The starting design is a 71-residue minibinder that lays three helices against a largely helical, hydrophobic surface of serine acetyltransferase from Prevotellaceae.

Target sequence: MNPFVQGVILTVSSLRLIPHILLYKLYSEQIDDDLLQVQDRKRGVRNFVKVMTRERTFRNLFYYRIGEYMATPIKWLCPGERTLNIWCPSIGKGAHFEHNYATYLNAESIGKNFYCLQLVTLGTGHHEGQEGRPVIGDNVKIMTGATVFGPIRIGNNVTIGAGAVVFKDVPDGCTVVGNPARIVK

Starting binder: MSIPERLLYEIADMIDNLKKAGEAFLEFLSRLRDGDDDFFENLADFLSRFFDVMFGDDDDDDDFFDFFRRR

Binder helix 1 runs along target Ile18, Ile21, Leu22, Lys25 and Leu26. Helices 2 and 3 spread phenylalanines over the target from Pro3 to Leu15, and the acidic loop between them reaches target Lys42 and Arg46. All structures and outcomes here are computed rather than measured.

The first variant, I3Q, E10K, D60E and D61T, is predicted to bind worse than the start. It has no reliable pose, so any explanation is inference. E10K puts a positive charge where the binder touched target Lys25, while the loop substitutions may disturb the salt bridge and packing at target Lys42.

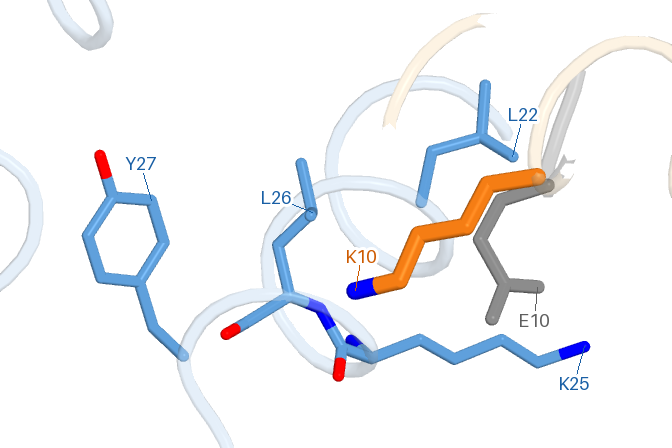
E10K overlaid on the earlier pose near target Leu22, Lys25, Leu26 and Tyr27, with the old side chain gray, the new one orange and the target blue. Throughout, dashed lines are the polar contacts of just the one model drawn; the discussion ignores those that don't recur across predictions.

Combining F50L, F55Q, D58L and R69W also underperforms in silico, with no trustworthy placement. Binder Phe50 covered target Thr11, Ser14 and Leu15, and Phe55 covered Ser14, Val45 and Arg46. Giving up both rings, plus binder Asp58's backbone hydrogen bonds, may outweigh removing binder Arg69's charge from beside target Arg46.

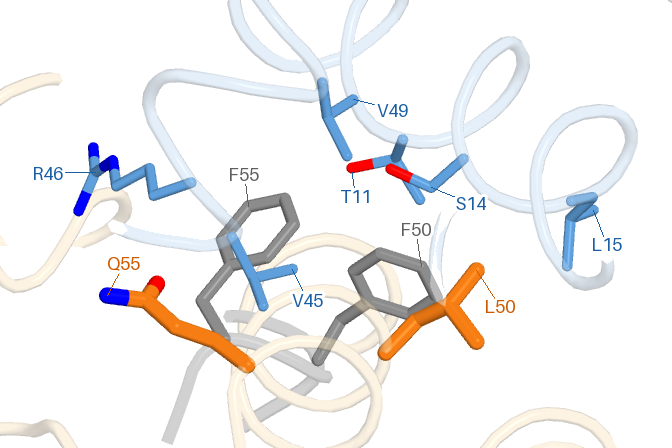
F55Q and F50L with target Thr11, Ser14, Leu15, Val45, Arg46 and Val49.

With D63E and D66Q, predicted affinity increases greatly, and this variant becomes the parent. Neither helix 3 position holds a steady target contact before or after, so the effect looks indirect. Binder Asp52 gains a salt bridge to target Arg46, binder Gly56 a backbone hydrogen bond to it, and binder Phe55 reaches target Val49. Meanwhile, binder Asp58 loses its hydrogen bonds and Phe64 leaves target Pro3.

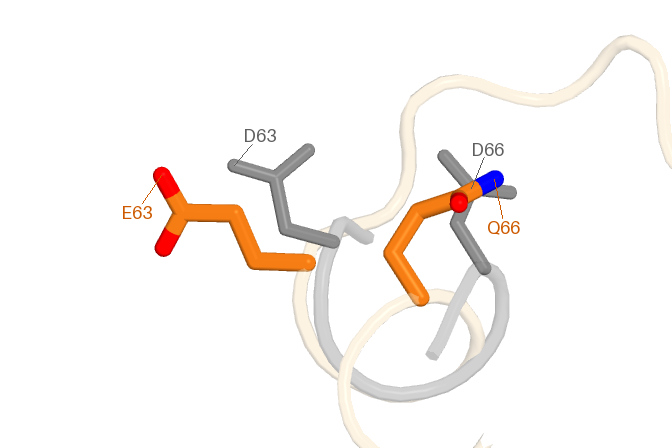
D63E and D66Q, with no target residue close enough to draw.

D34S, F40E, L47F and S48A together are favored by the calculation and carried forward. Binder Leu47 touched only target Gly7, whereas the larger phenylalanine spans Phe4, Gly7 and Val8. A ring suits the space over a glycine, though L47F is never tested alone. Binder Glu40 still contacts target Phe4, positions 34 and 48 stay clear, and binder Asp13 gains a salt bridge with target Lys25.

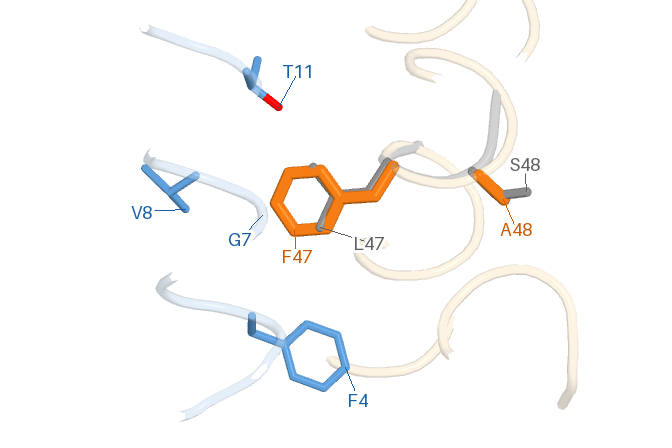
L47F and S48A with target Phe4, Gly7, Val8 and Thr11.

The pair A44S and D57G is predicted to bind far worse, and its pose is uncertain. Binder Ala44 sat against target Phe4, where a hydroxyl may be unwelcome. Binder Asp57 only grazed target Arg46, but glycine could loosen the loop.

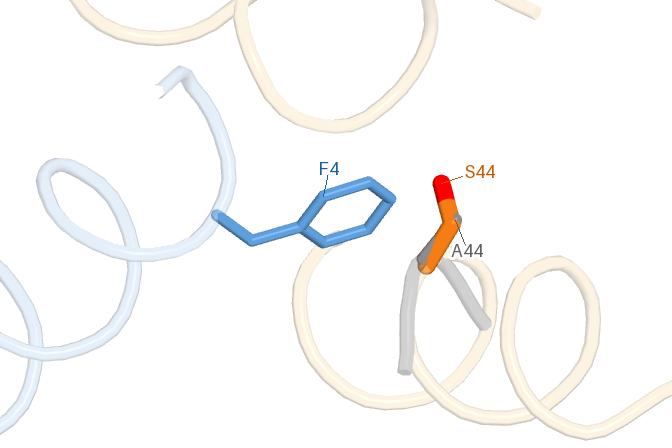
A44S beside target Phe4.

Predicted affinity decreases with I3G, I11L and D57Y. Glycine removes the binder's light touch on target Leu26 and may weaken helix 1. Binder positions 11 and 57 still just brush target Leu22 and Arg46, respectively, so neither adds obvious packing.

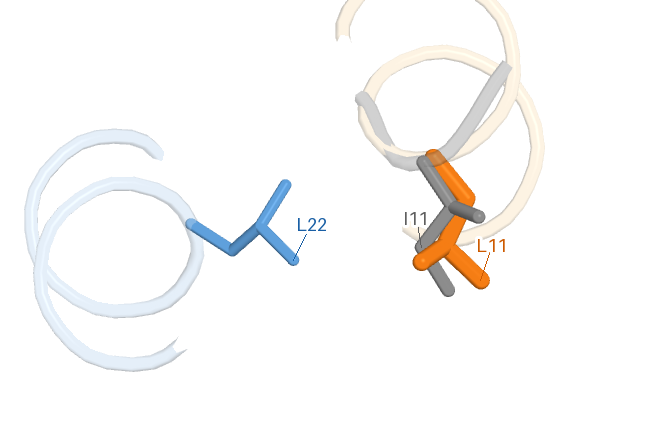
I11L beside target Leu22.

M14F with F67M is strongly disfavored by the calculation, which finds no dependable pose. Binder Met14 fitted among target Ile18, Ile21 and Leu22, where a rigid ring may adapt poorly. Binder Phe67, by now resting on target Pro3 and Phe4, loses its ring in the same step.

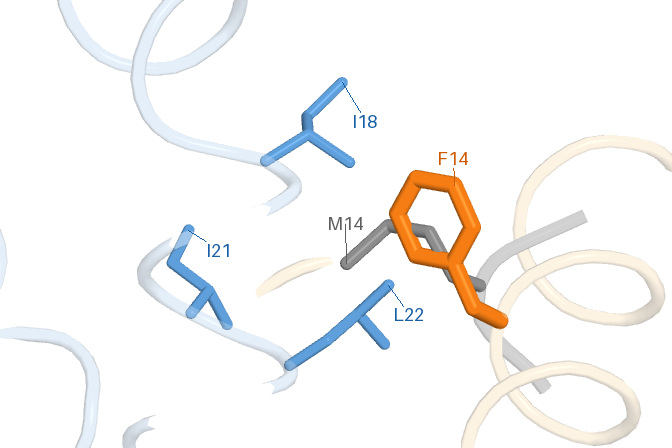
M14F among target Ile18, Ile21 and Leu22.

A variant carrying G56Q, F64Q, F65Y and F67L underperforms badly in silico. No clear pose emerges. The parent's three helix 3 rings covered target Pro3, Phe4, Gln6, Leu10, Arg46 and Lys50, and smaller or more polar replacements probably weaken that layer. Binder Gly56, bonded to target Arg46, may also resist taking a side chain.

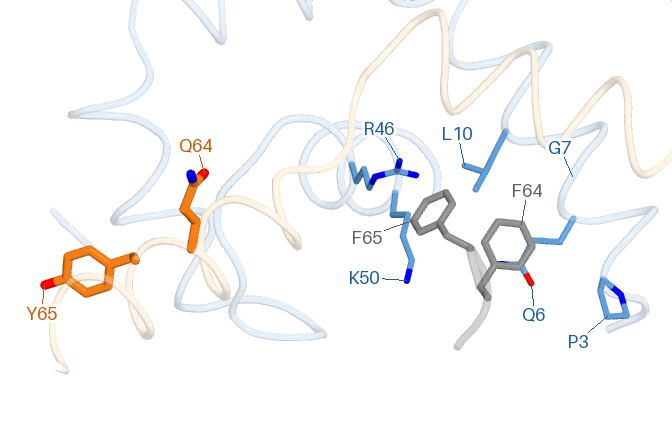
F64Q and F65Y overlaid on the earlier pose, with target Pro3, Gln6, Gly7, Leu10, Arg46 and Lys50.

E10F and D13N are predicted to impair binding severely, leaving the placement unresolved. Both binder acids formed salt bridges with target Lys25. Neither replacement is charged, so the lysine presumably goes uncompensated.

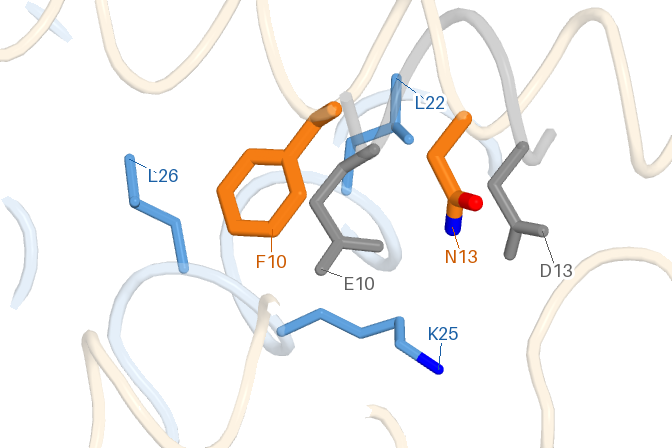
E10F and D13N near target Leu22, Lys25 and Leu26.

The combination of I3L, K19R and V53A outperforms the parent in silico and replaces it. Binder Ile3 only skimmed target Leu26, while leucine, branching farther from the backbone, settles against it. Positions 19 and 53 make no steady target contact either way. Leucine and alanine also favor helices more than the residues they replace, so packing and helix stability could both contribute.

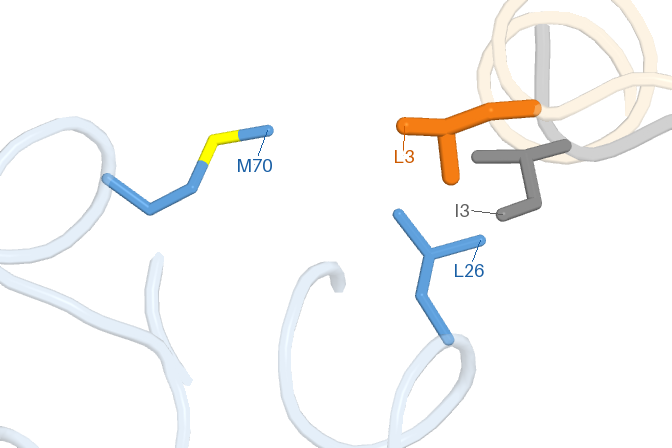
I3L with target Leu26 and Met70.

A44S and D57G, tried on this new parent, are again predicted to bind far worse. This time a pose is available: binder Ser44 loses the contact with target Phe4, and Gly57 no longer brushes target Arg46. That fits a need for nonpolar packing on Phe4, but the two effects cannot be separated.

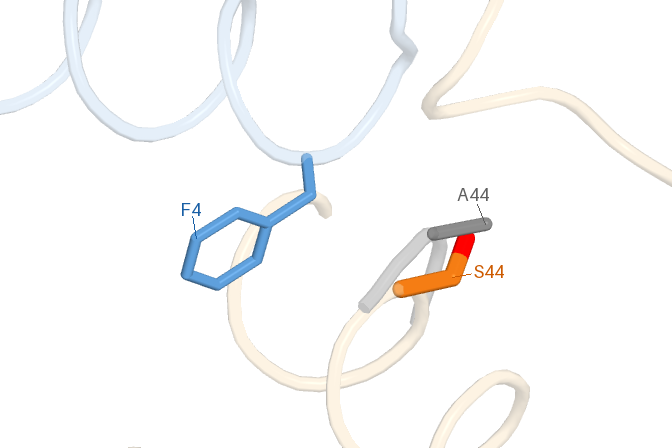
A44S near target Phe4.

Under D57N and F67I, predicted affinity decreases sharply. Binder Asn57 grazes target Arg46 as aspartate did, but without the complementary charge. Binder Ile67 keeps target Pro3 and loses Phe4, while binder Phe64 and Phe65 slip off target Pro3 and Lys50, respectively. Helix 3 may need the larger ring to seat fully.

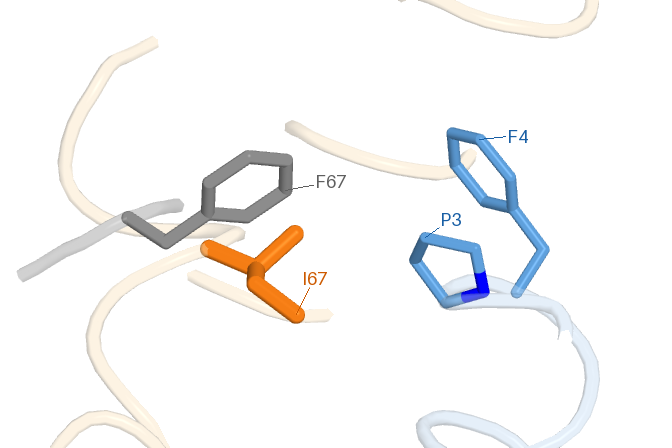
F67I with target Pro3 and Phe4.

The calculation disfavors A53V with G56P. Binder position 53 returns to valine and stays out of contact. Proline has no amide hydrogen and restricts the backbone, and position 56 loses its hydrogen bond to target Arg46. That arginine trades binder Asp52 for Asp62 as its salt bridge partner, and binder Phe55 moves from target Val49 to Leu10, apparently a poorer arrangement.

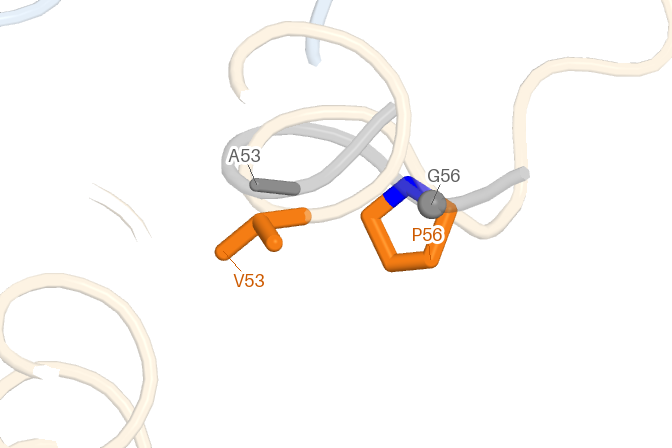
G56P and A53V, with no target residue close enough to draw.

Together, L43I, D52Y, D59Y and F67I are predicted to bind much worse. Binder Ile43 keeps its contact with target Phe4, but Ile67 again fails to reach it. Both new tyrosines lose the aspartates' contacts with target Arg46, and binder Gly56's hydrogen bond goes too. A new salt bridge from binder Asp62 to that arginine seems insufficient compensation.

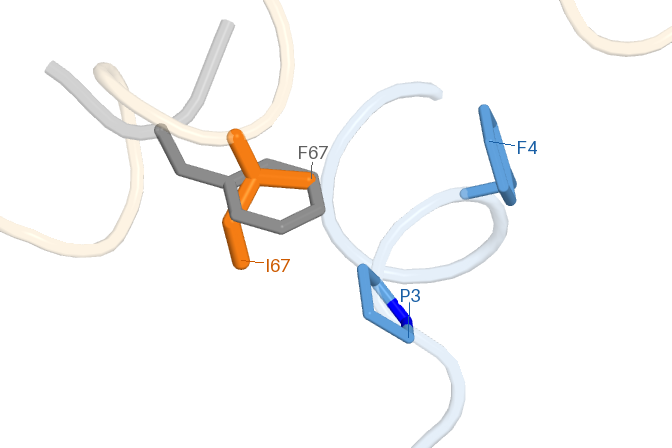
F67I beside target Pro3 and Phe4.

D13N, F50K, D61E and D62L underperform by a wide margin in silico, with no credible pose. F50K brings a charge to the uncharged patch of target Thr11, Ser14 and Leu15. D13N and D62L remove salt bridge partners for target Lys25 and Lys50. These costs plausibly exceed any relief from taking binder Asp62 away from target Asp40.

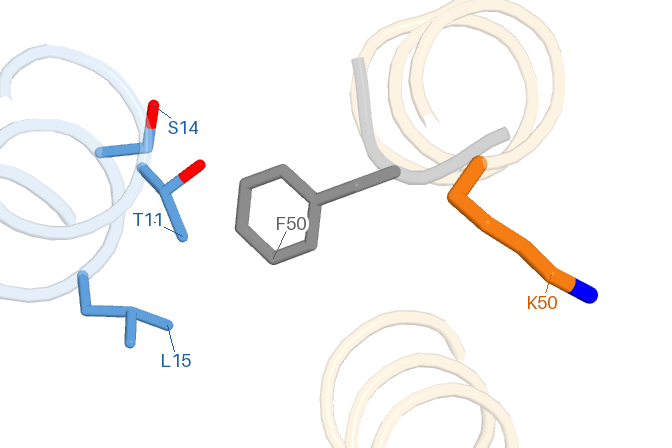
F50K overlaid on the earlier pose, with target Thr11, Ser14 and Leu15.

For F46W with R71S, predicted affinity decreases steeply. Binder Trp46 still lies against target Thr11, and Ser71 gives up only a glancing contact with target Phe4, so the local contacts explain little. Farther away, binder Asp52, Phe64 and Phe65 lose target Arg46, Pro3 and Lys50, respectively, which suggests a shift in seating.

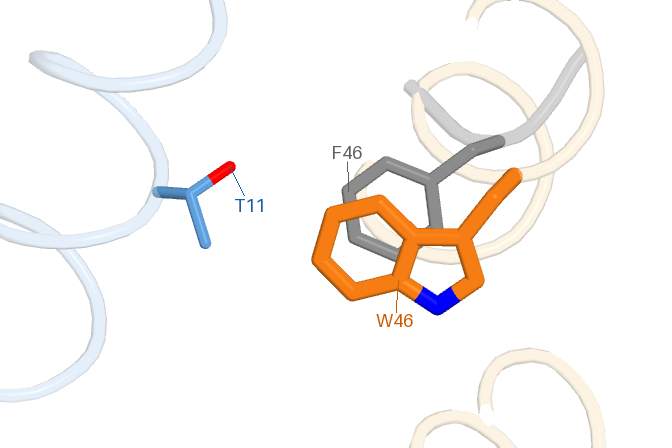
F46W beside target Thr11.

The set R6Q, M14L, F46Y and F50L is heavily disfavored by the calculation and yields no reliable pose. Binder Arg6 lay against target Leu26 and hydrogen-bonded to its backbone, which the shorter glutamine may not reach. The leucines may fit less well where binder Met14 met target Ile18, Ile21 and Leu22 and where Phe50 covered Thr11, Ser14 and Leu15. F46Y adds a hydroxyl near target Thr11.

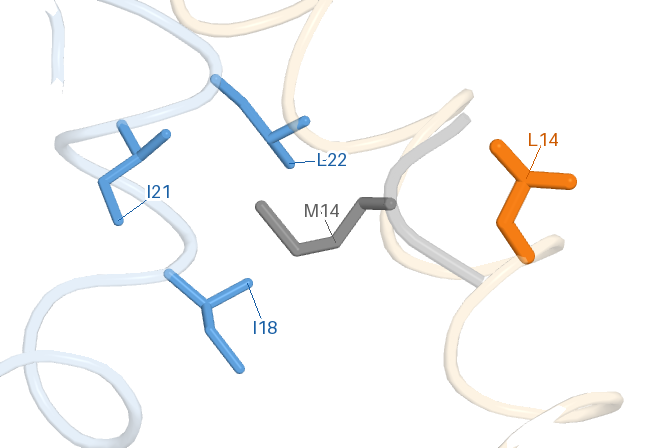
M14L overlaid on the earlier pose, with target Ile18, Ile21 and Leu22.

The best design overall therefore carries I3L, K19R, D34S, F40E, L47F, S48A, V53A, D63E and D66Q. It is predicted to bind far better than the start, with a confidently modelled interface.

Final binder: MSLPERLLYEIADMIDNLRKAGEAFLEFLSRLRSGDDDFEENLADFFARFFDAMFGDDDDDDEFFQFFRRR

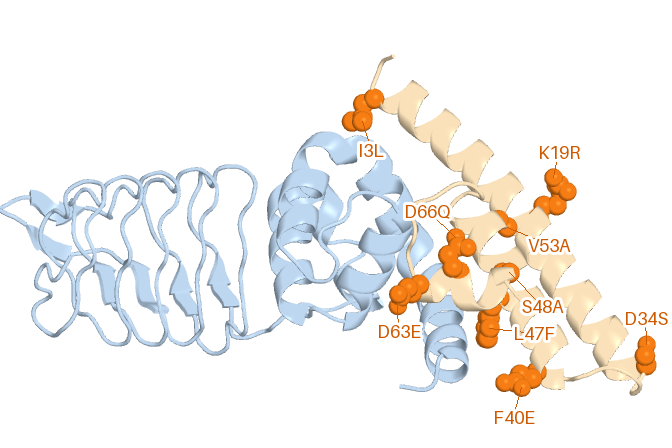
The final complex, with the target pale blue, the binder pale orange and side chains that differ from the start as orange spheres.

For this target, the predictions favor broad hydrophobic coverage with acids at its edges, although every lesson comes from grouped substitutions. Phenylalanines at binder positions 46, 47, 50, 51, 55, 64, 65, 67 and 68 cover the target from Pro3 to Leu15 and around Val45 to Lys50, with a small, nonpolar Ala44 against target Phe4. On helix 1, leucine at position 3 and arginine at 6 suit target Leu26, and flexible methionine at 14 suits target Ile18, Ile21 and Leu22.

The favored charge pairs are binder Glu10 and Asp13 with target Lys25, Asp52 with Arg46, Asp60 with Lys42, and Asp62 with Lys50. The binder loop does best in these models with Gly56 and Asp57 intact. The predictions argue against neutralizing or reversing those acids, shrinking the central rings or making them polar, and putting proline at position 56. Positions off the interface also deserve attention, since the largest predicted gain comes from two that make no steady contact with the target.